Side-chain changes in a nanobody against a PTS EIIB protein

The target is a PTS EIIB type-3 domain-containing protein from Bacillota.

Target sequence: MNILLVCAAGMSTSILVSKMKKSLEPDQQDWVIEAHPIGELSDYINNFDVVLLGPQVSHKLKGVEKEYGSYGKPIAVINSLHYGMGNGKKVVEFAIELVHKNNL

Starting nanobody, numbered sequentially along its chain: QVQLVESGGGLVQPGGSLRLSCAASGFTFSMSVMTWVRQAPGKGPEWIAVIFLDGDTRRTDSTKGRFTISRDNAKNTLYLQMTSLKPEDTALYYCAKLGYGGGKTRIDYRGPGTQVTVSS

All structures and binding effects here are computed predictions, not laboratory measurements.

The first variant makes the change Thr28Asn in the binder's CDR1, where threonine rests against target Glu25 and hydrogen-bonds to it. Predicted binding is about the same, so the starting design remains the current lead. Asparagine reproduces these contacts, which suggests that either small hydrogen-bond donor can serve beside this glutamate.

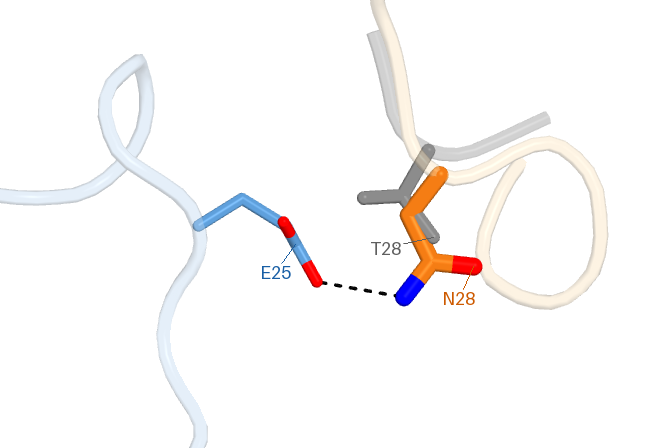
Thr28Asn beside target Glu25, with the old side chain in gray, the new one in orange and target residues in blue. Dashes in these pictures mark polar contacts in a single prediction; the discussion ignores those that don't recur across predictions.

In CDR2, Leu53Ile alters a residue that lies against Glu93, Ile96 and Glu97 on a target helix and makes a backbone hydrogen bond to Glu97. This variant comes out ahead in the prediction and becomes the current lead. Isoleucine keeps the same partners. Elsewhere, binder Tyr100 reaches target Met1 and binder Tyr109 hydrogen-bonds to target Asp27, while binder Thr28 loses its packing against Glu25. Isoleucine is as large as leucine but branches closer to the backbone, so it may seat the loop a little differently; the local contacts alone do not explain the gain.

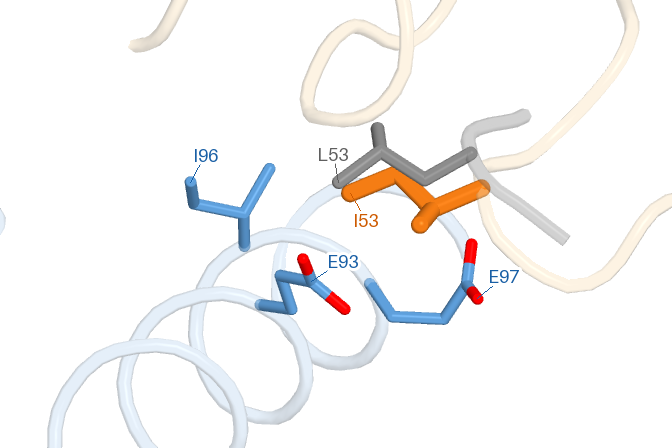
Leu53Ile with target Glu93, Ile96 and Glu97.

Next door, Asp54Ser replaces an aspartate that forms a salt bridge with target Lys101. The aspartate also makes a backbone hydrogen bond to target Glu97 and presses against it, bringing negative charges together. The change is predicted to improve binding and joins Ile53 in the current lead. Serine keeps the backbone bond and adds a side-chain hydrogen bond to Glu97. Trading repulsion for a hydrogen bond probably outweighs the lost salt bridge, even though binder Asp56 now sits near Glu97 and the Tyr109 bond to target Asp27 disappears.

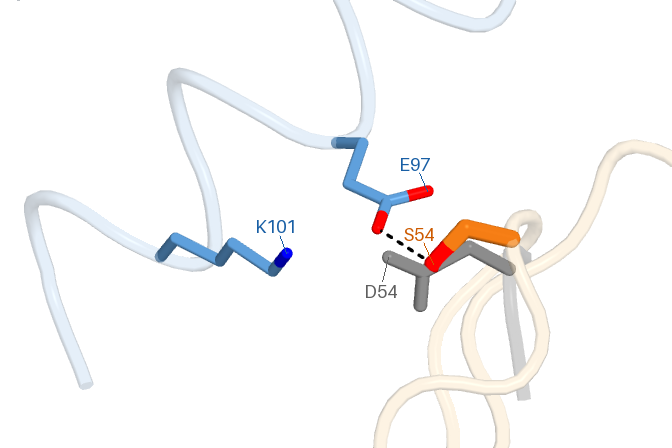
Asp54Ser with target Glu97 and Lys101.

Arg58Ser shortens a CDR2 side chain that lies along target Lys101 and hydrogen-bonds to the target backbone at Lys101 and Leu104. The variant falls far behind in the prediction, and Arg58 stays. Serine makes no lasting contact with the target. Arginine's length and hydrogen-bond donors suit backbone carbonyls near the end of a helix, and serine is presumably too short to reach them.

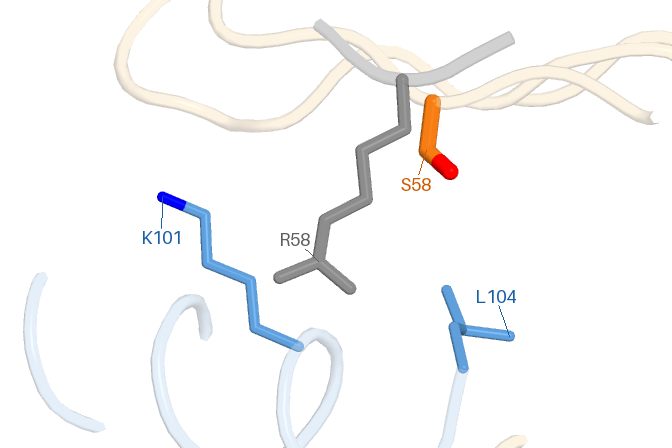
Arg58Ser with target Lys101 and Leu104.

Phe52Trp enlarges a CDR2 ring nestled among target Glu97, His100, Lys101 and Leu104. This is predicted to weaken binding greatly, and the current lead is kept. Tryptophan touches the same residues, but binder Arg58 loses its packing and hydrogen bond at Lys101. The larger ring may crowd the arginine out of place, a reminder to inspect a changed residue's neighbors too.

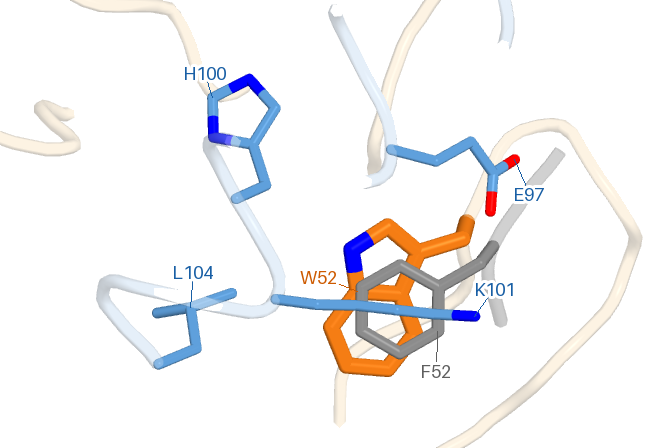
Phe52Trp among target Glu97, His100, Lys101 and Leu104.

In CDR3, Thr105His replaces a threonine that hydrogen-bonds to target His100 and sits against both His100 and Leu104. The prediction puts this variant far behind, so it is dropped. Histidine only grazes target Asn103 and Leu104. Other contacts shift as well: binder Thr28 moves its hydrogen bonding from target Glu25 to Asp27, binder Met31 leaves target Lys89, and Arg58 loses its bond to the Lys101 backbone. The ring probably fits poorly here and disturbs how the whole binder sits.

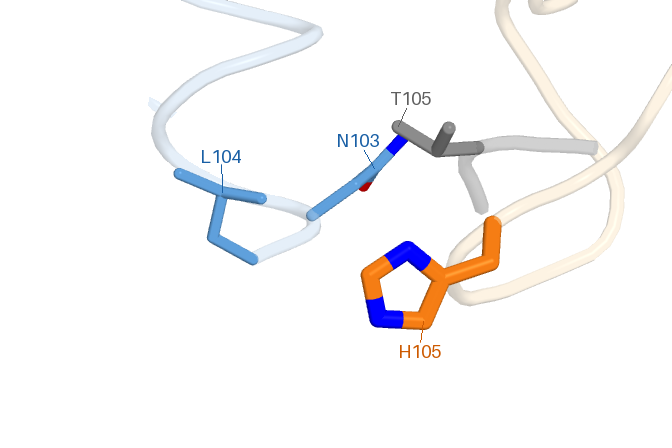
Thr105His near target Asn103 and Leu104, with the old binder laid onto the new pose.

Leu98Thr changes a CDR3 residue in only light contact with target His100 and Leu104. It is predicted to impair binding, and leucine is retained. Threonine just brushes His100, while binder Thr105 loses its contacts with His100 and binder Arg58 loses its bond to the Leu104 backbone. Leu98 may therefore act as a hydrophobic support that positions other interface residues.

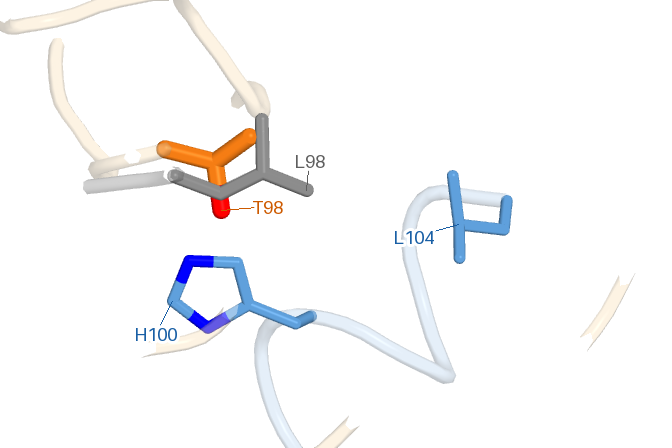
Leu98Thr with target His100 and Leu104.

Thr105Phe puts a nonpolar ring in place of the binder threonine that touches target Leu104 and hydrogen-bonds to His100. Binding is predicted to weaken sharply, and the change is set aside. Phenylalanine lies against target His100, Asn103 and Leu104 without the hydrogen bond, and binder Thr28 regains its packing on Glu25. These contacts do not readily explain so large a loss, though a bulky, flat ring may be an awkward shape for the site.

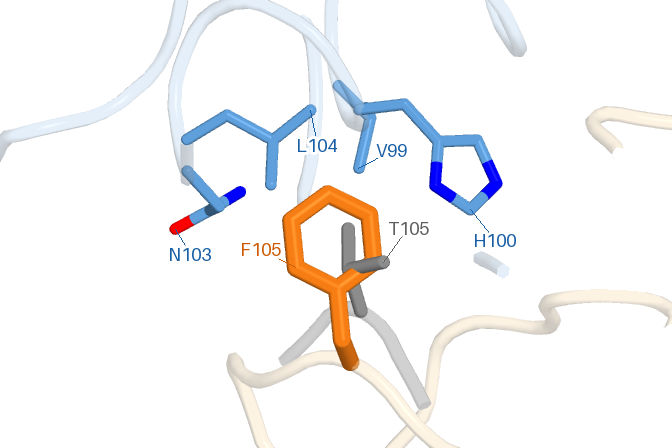
Thr105Phe with target Val99, His100, Asn103 and Leu104.

Phe52Tyr adds a hydroxyl to the binder ring that meets target Glu97, His100, Lys101 and Leu104. The variant comes out far behind in the prediction, leaving Phe52 in place. As with tryptophan, the ring keeps its partners while binder Arg58 loses its hold on Lys101. The repeated pattern suggests that there is little spare room around this ring when the arginine is engaged.

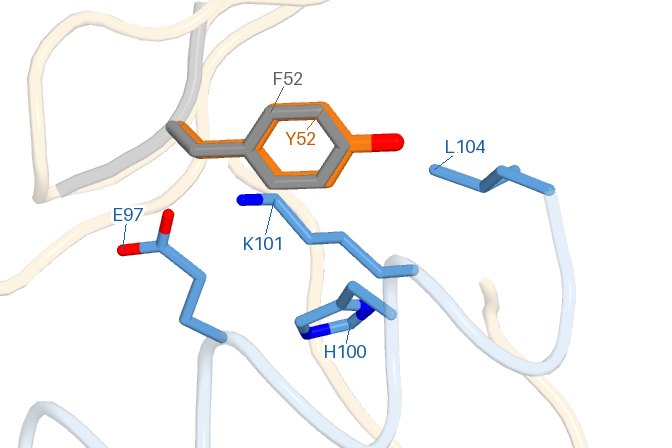
Phe52Tyr among target Glu97, His100, Lys101 and Leu104.

Ile53Tyr exchanges the CDR2 isoleucine, which rests on target Glu93 and Ile96 and bonds through its backbone to Glu97. The change is predicted to impair binding severely and is discarded. Tyrosine touches Glu93 and Glu97 but gives up Ile96, and binder positions 53 and 54 lose their backbone bonds to Glu97. Binder Thr28 and Arg58 also lose hydrogen bonds, while CDR3 gains others to target Asp49 and Asn103. A compact aliphatic side chain probably lets CDR2 lie closer to the helix than a large ring allows.

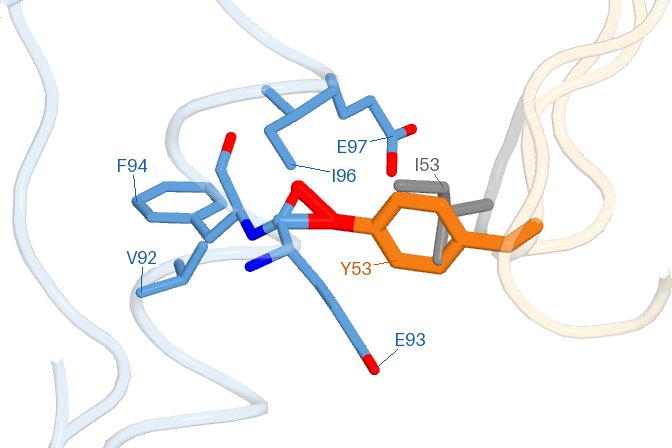
Ile53Tyr with target Val92, Glu93, Phe94, Ile96 and Glu97.

Ser54Arg introduces a positive charge where the binder's serine hydrogen-bonds to target Glu97 through both backbone and side chain. In the prediction it lands far behind the current lead, which keeps Ser54. Arginine preserves the backbone bond, lies against Glu97 and forms a salt bridge with it, so the contacts offer no clear explanation. Ordering a long side chain and stripping water from its charge may cost more than the ion pair returns.

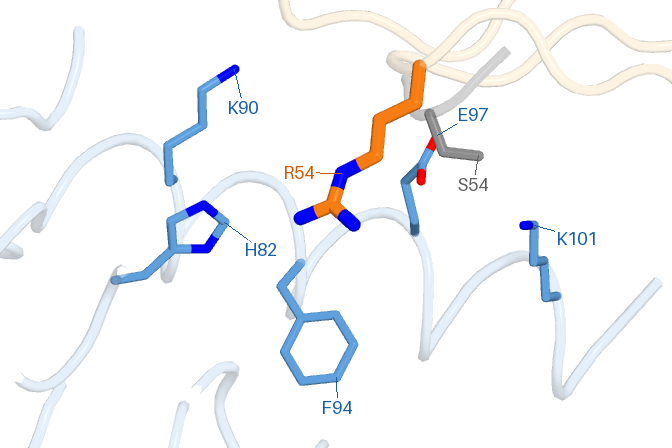
Ser54Arg with target His82, Lys90, Phe94, Glu97 and Lys101.

Tyr100Ile removes a CDR3 ring that leans on target Met1, Asp49 and Val99. The prediction is essentially level, and tyrosine stays. Isoleucine keeps Met1 and Val99 and exchanges Asp49 for target Ile96 and His100, while binder Asp108 comes near the like-charged target Asp27. This patch seems to accept either aromatic or aliphatic packing.

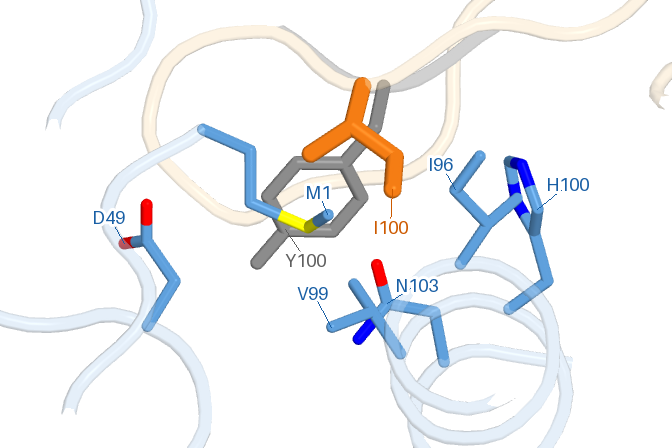
Tyr100Ile with target Met1, Asp49, Ile96, Val99, His100 and Asn103.

Lys104Thr takes the charge off a CDR3 position that only skims target Asn103. Predicted binding hardly moves, and the change is not carried forward. Threonine's contact with Asn103 is just as faint, so this side chain probably contributes little to the interface.

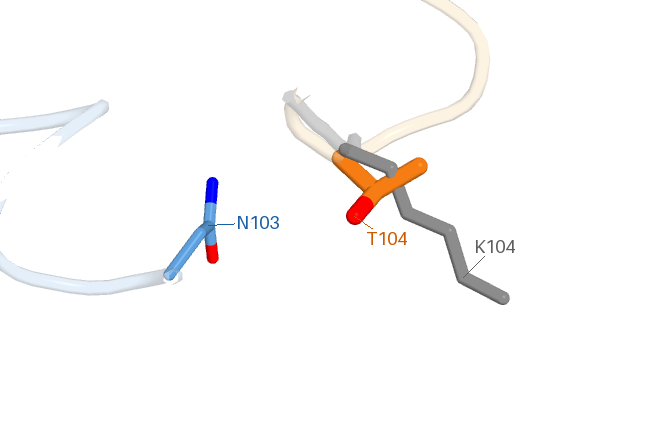
Lys104Thr beside target Asn103.

Gly103Val adds a branched side chain to a CDR3 glycine that scarcely reaches target Asn103. This is predicted to weaken binding by a wide margin, and glycine is kept. Valine makes only glancing contact with target Gly72 and Asn103. Binder Val50 loses its packing on target Leu104, Arg58 loses its bond to that residue's backbone, and binder Tyr100 moves from target Asp49 to Trp31. Branching next to the backbone may restrict the loop's shape and shift the binder on the target.

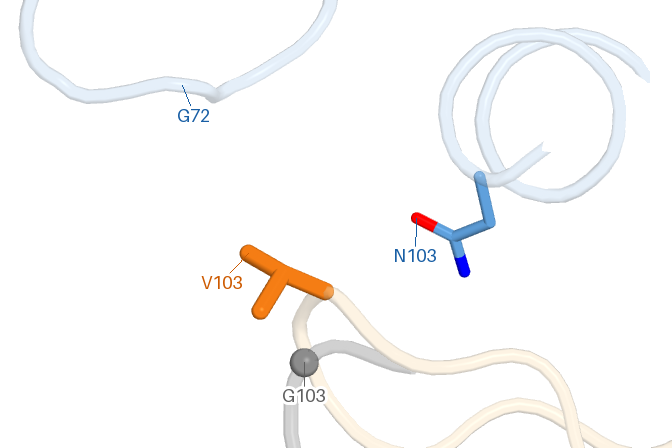
Gly103Val near target Gly72 and Asn103, with the old binder laid onto the new pose.

Gly103Lys gives the same glycine, on the fringe of target Asn103, a long charged side chain. The variant roughly ties with the current lead in the prediction and is not adopted. Lysine lightly touches target Asp49 and Asn103, and binder Tyr100 gains a hydrogen bond to Asp49. The position apparently has room for a flexible, unbranched side chain, which points to shape as valine's problem.

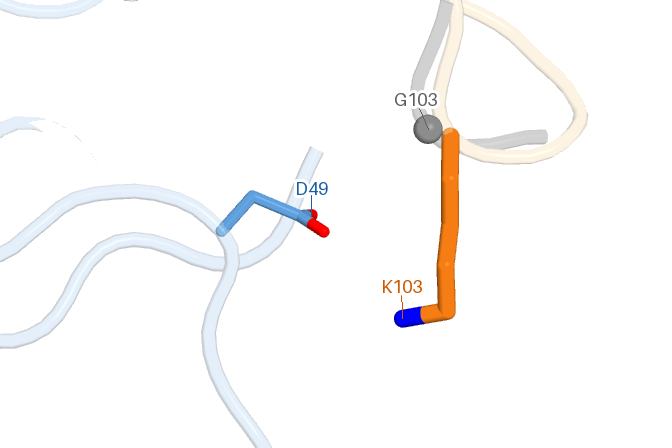
Gly103Lys near target Asp49.

Thr105Gln places a longer polar side chain where the binder's threonine meets target His100 and Leu104 and hydrogen-bonds to the histidine. It comes out behind in the prediction, so the current lead stands. Glutamine still bonds to His100 but packs against Asn103 in place of Leu104. Binder Ile53 loses its backbone bond to target Glu97, and Arg58 gives up its hold on Lys101 while lying near that residue's positive charge. Keeping the His100 bond is apparently not enough if the extra length unsettles CDR2.

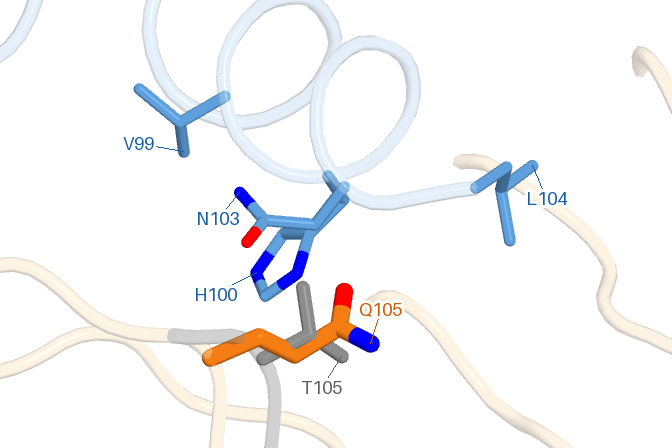
Thr105Gln with target Val99, His100, Asn103 and Leu104.

Asp56Gln neutralizes a CDR2 aspartate that rests against target Lys101 in a salt bridge but also lies near the negative Glu97. The change is predicted to impair binding, and Asp56 remains. Glutamine avoids the repulsion but makes only a hydrogen bond to Lys101. Here the salt bridge and packing seem worth the nearby like charge, the opposite balance to that at binder position 54.

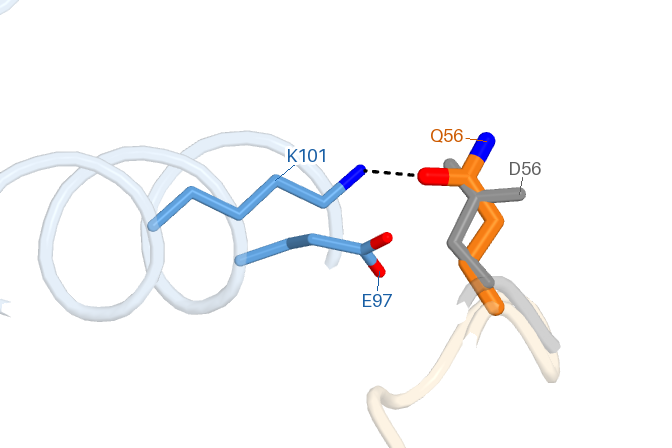
Asp56Gln with target Glu97 and Lys101.

Thr105Ile substitutes a nonpolar side chain for the CDR3 threonine that hydrogen-bonds to target His100 and contacts Leu104. It is predicted to strengthen binding and becomes the current lead. Isoleucine gives up the hydrogen bond but fits against target His100, Asn103 and Leu104, and binder Tyr100 also gains contact with Asn103. Unlike histidine, phenylalanine and glutamine, isoleucine shares threonine's branch next to the backbone. It probably preserves that fit while adding hydrophobic surface.

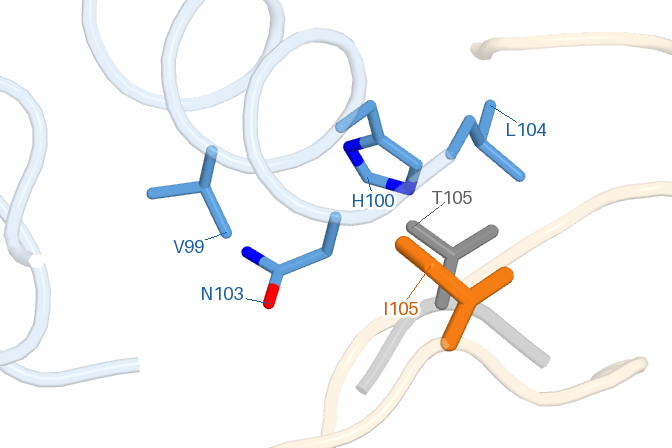
Thr105Ile with target Val99, His100, Asn103 and Leu104.

The best design overall combines Leu53Ile, Asp54Ser and Thr105Ile. It comes out far ahead of the starting nanobody in the prediction, and its interface is modelled with confidence.

Final sequence: QVQLVESGGGLVQPGGSLRLSCAASGFTFSMSVMTWVRQAPGKGPEWIAVIFISGDTRRTDSTKGRFTISRDNAKNTLYLQMTSLKPEDTALYYCAKLGYGGGKIRIDYRGPGTQVTVSS

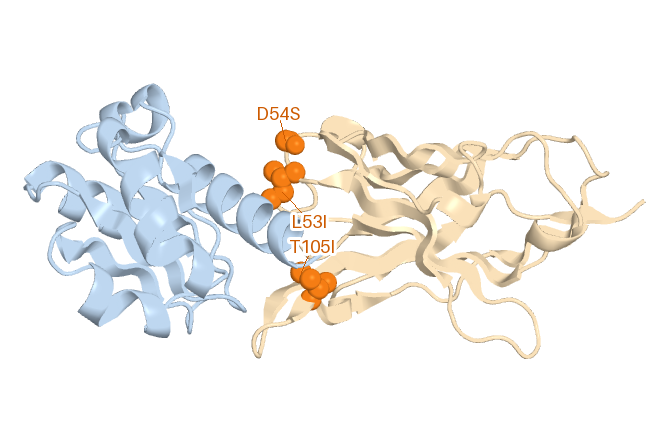
The whole final complex, with the target in pale blue, the binder in pale orange and the side chains from Leu53Ile, Asp54Ser and Thr105Ile as orange spheres.

The predictions favor a binder that fits closely along the target helix from Lys89 to Asn103 and around the following Leu104, with CDR2 carrying much of the interface. In that binder loop they favor phenylalanine at 52, compact hydrophobic isoleucine at 53 against target Ile96, and small, neutral serine at 54 to hydrogen-bond with target Glu97. Binder Asp56 supplies a negative charge for target Lys101, and Arg58 supplies the reach to bond with the target backbone. In CDR3 they favor branched, nonpolar isoleucine at 105 and a supporting leucine at 98. Binder positions 28, 100 and 104 tolerate the changes tried without a predicted gain.

The changes to avoid, by these predictions, are larger rings at binder position 52, tyrosine at 53, aspartate or arginine at 54, valine at 103, rings or glutamine at 105, and loss of the charged side chains at 56 and 58. This surface appears to reward modest adjustments of shape that leave the neighboring contacts with target Glu97, Lys101 and Leu104 intact.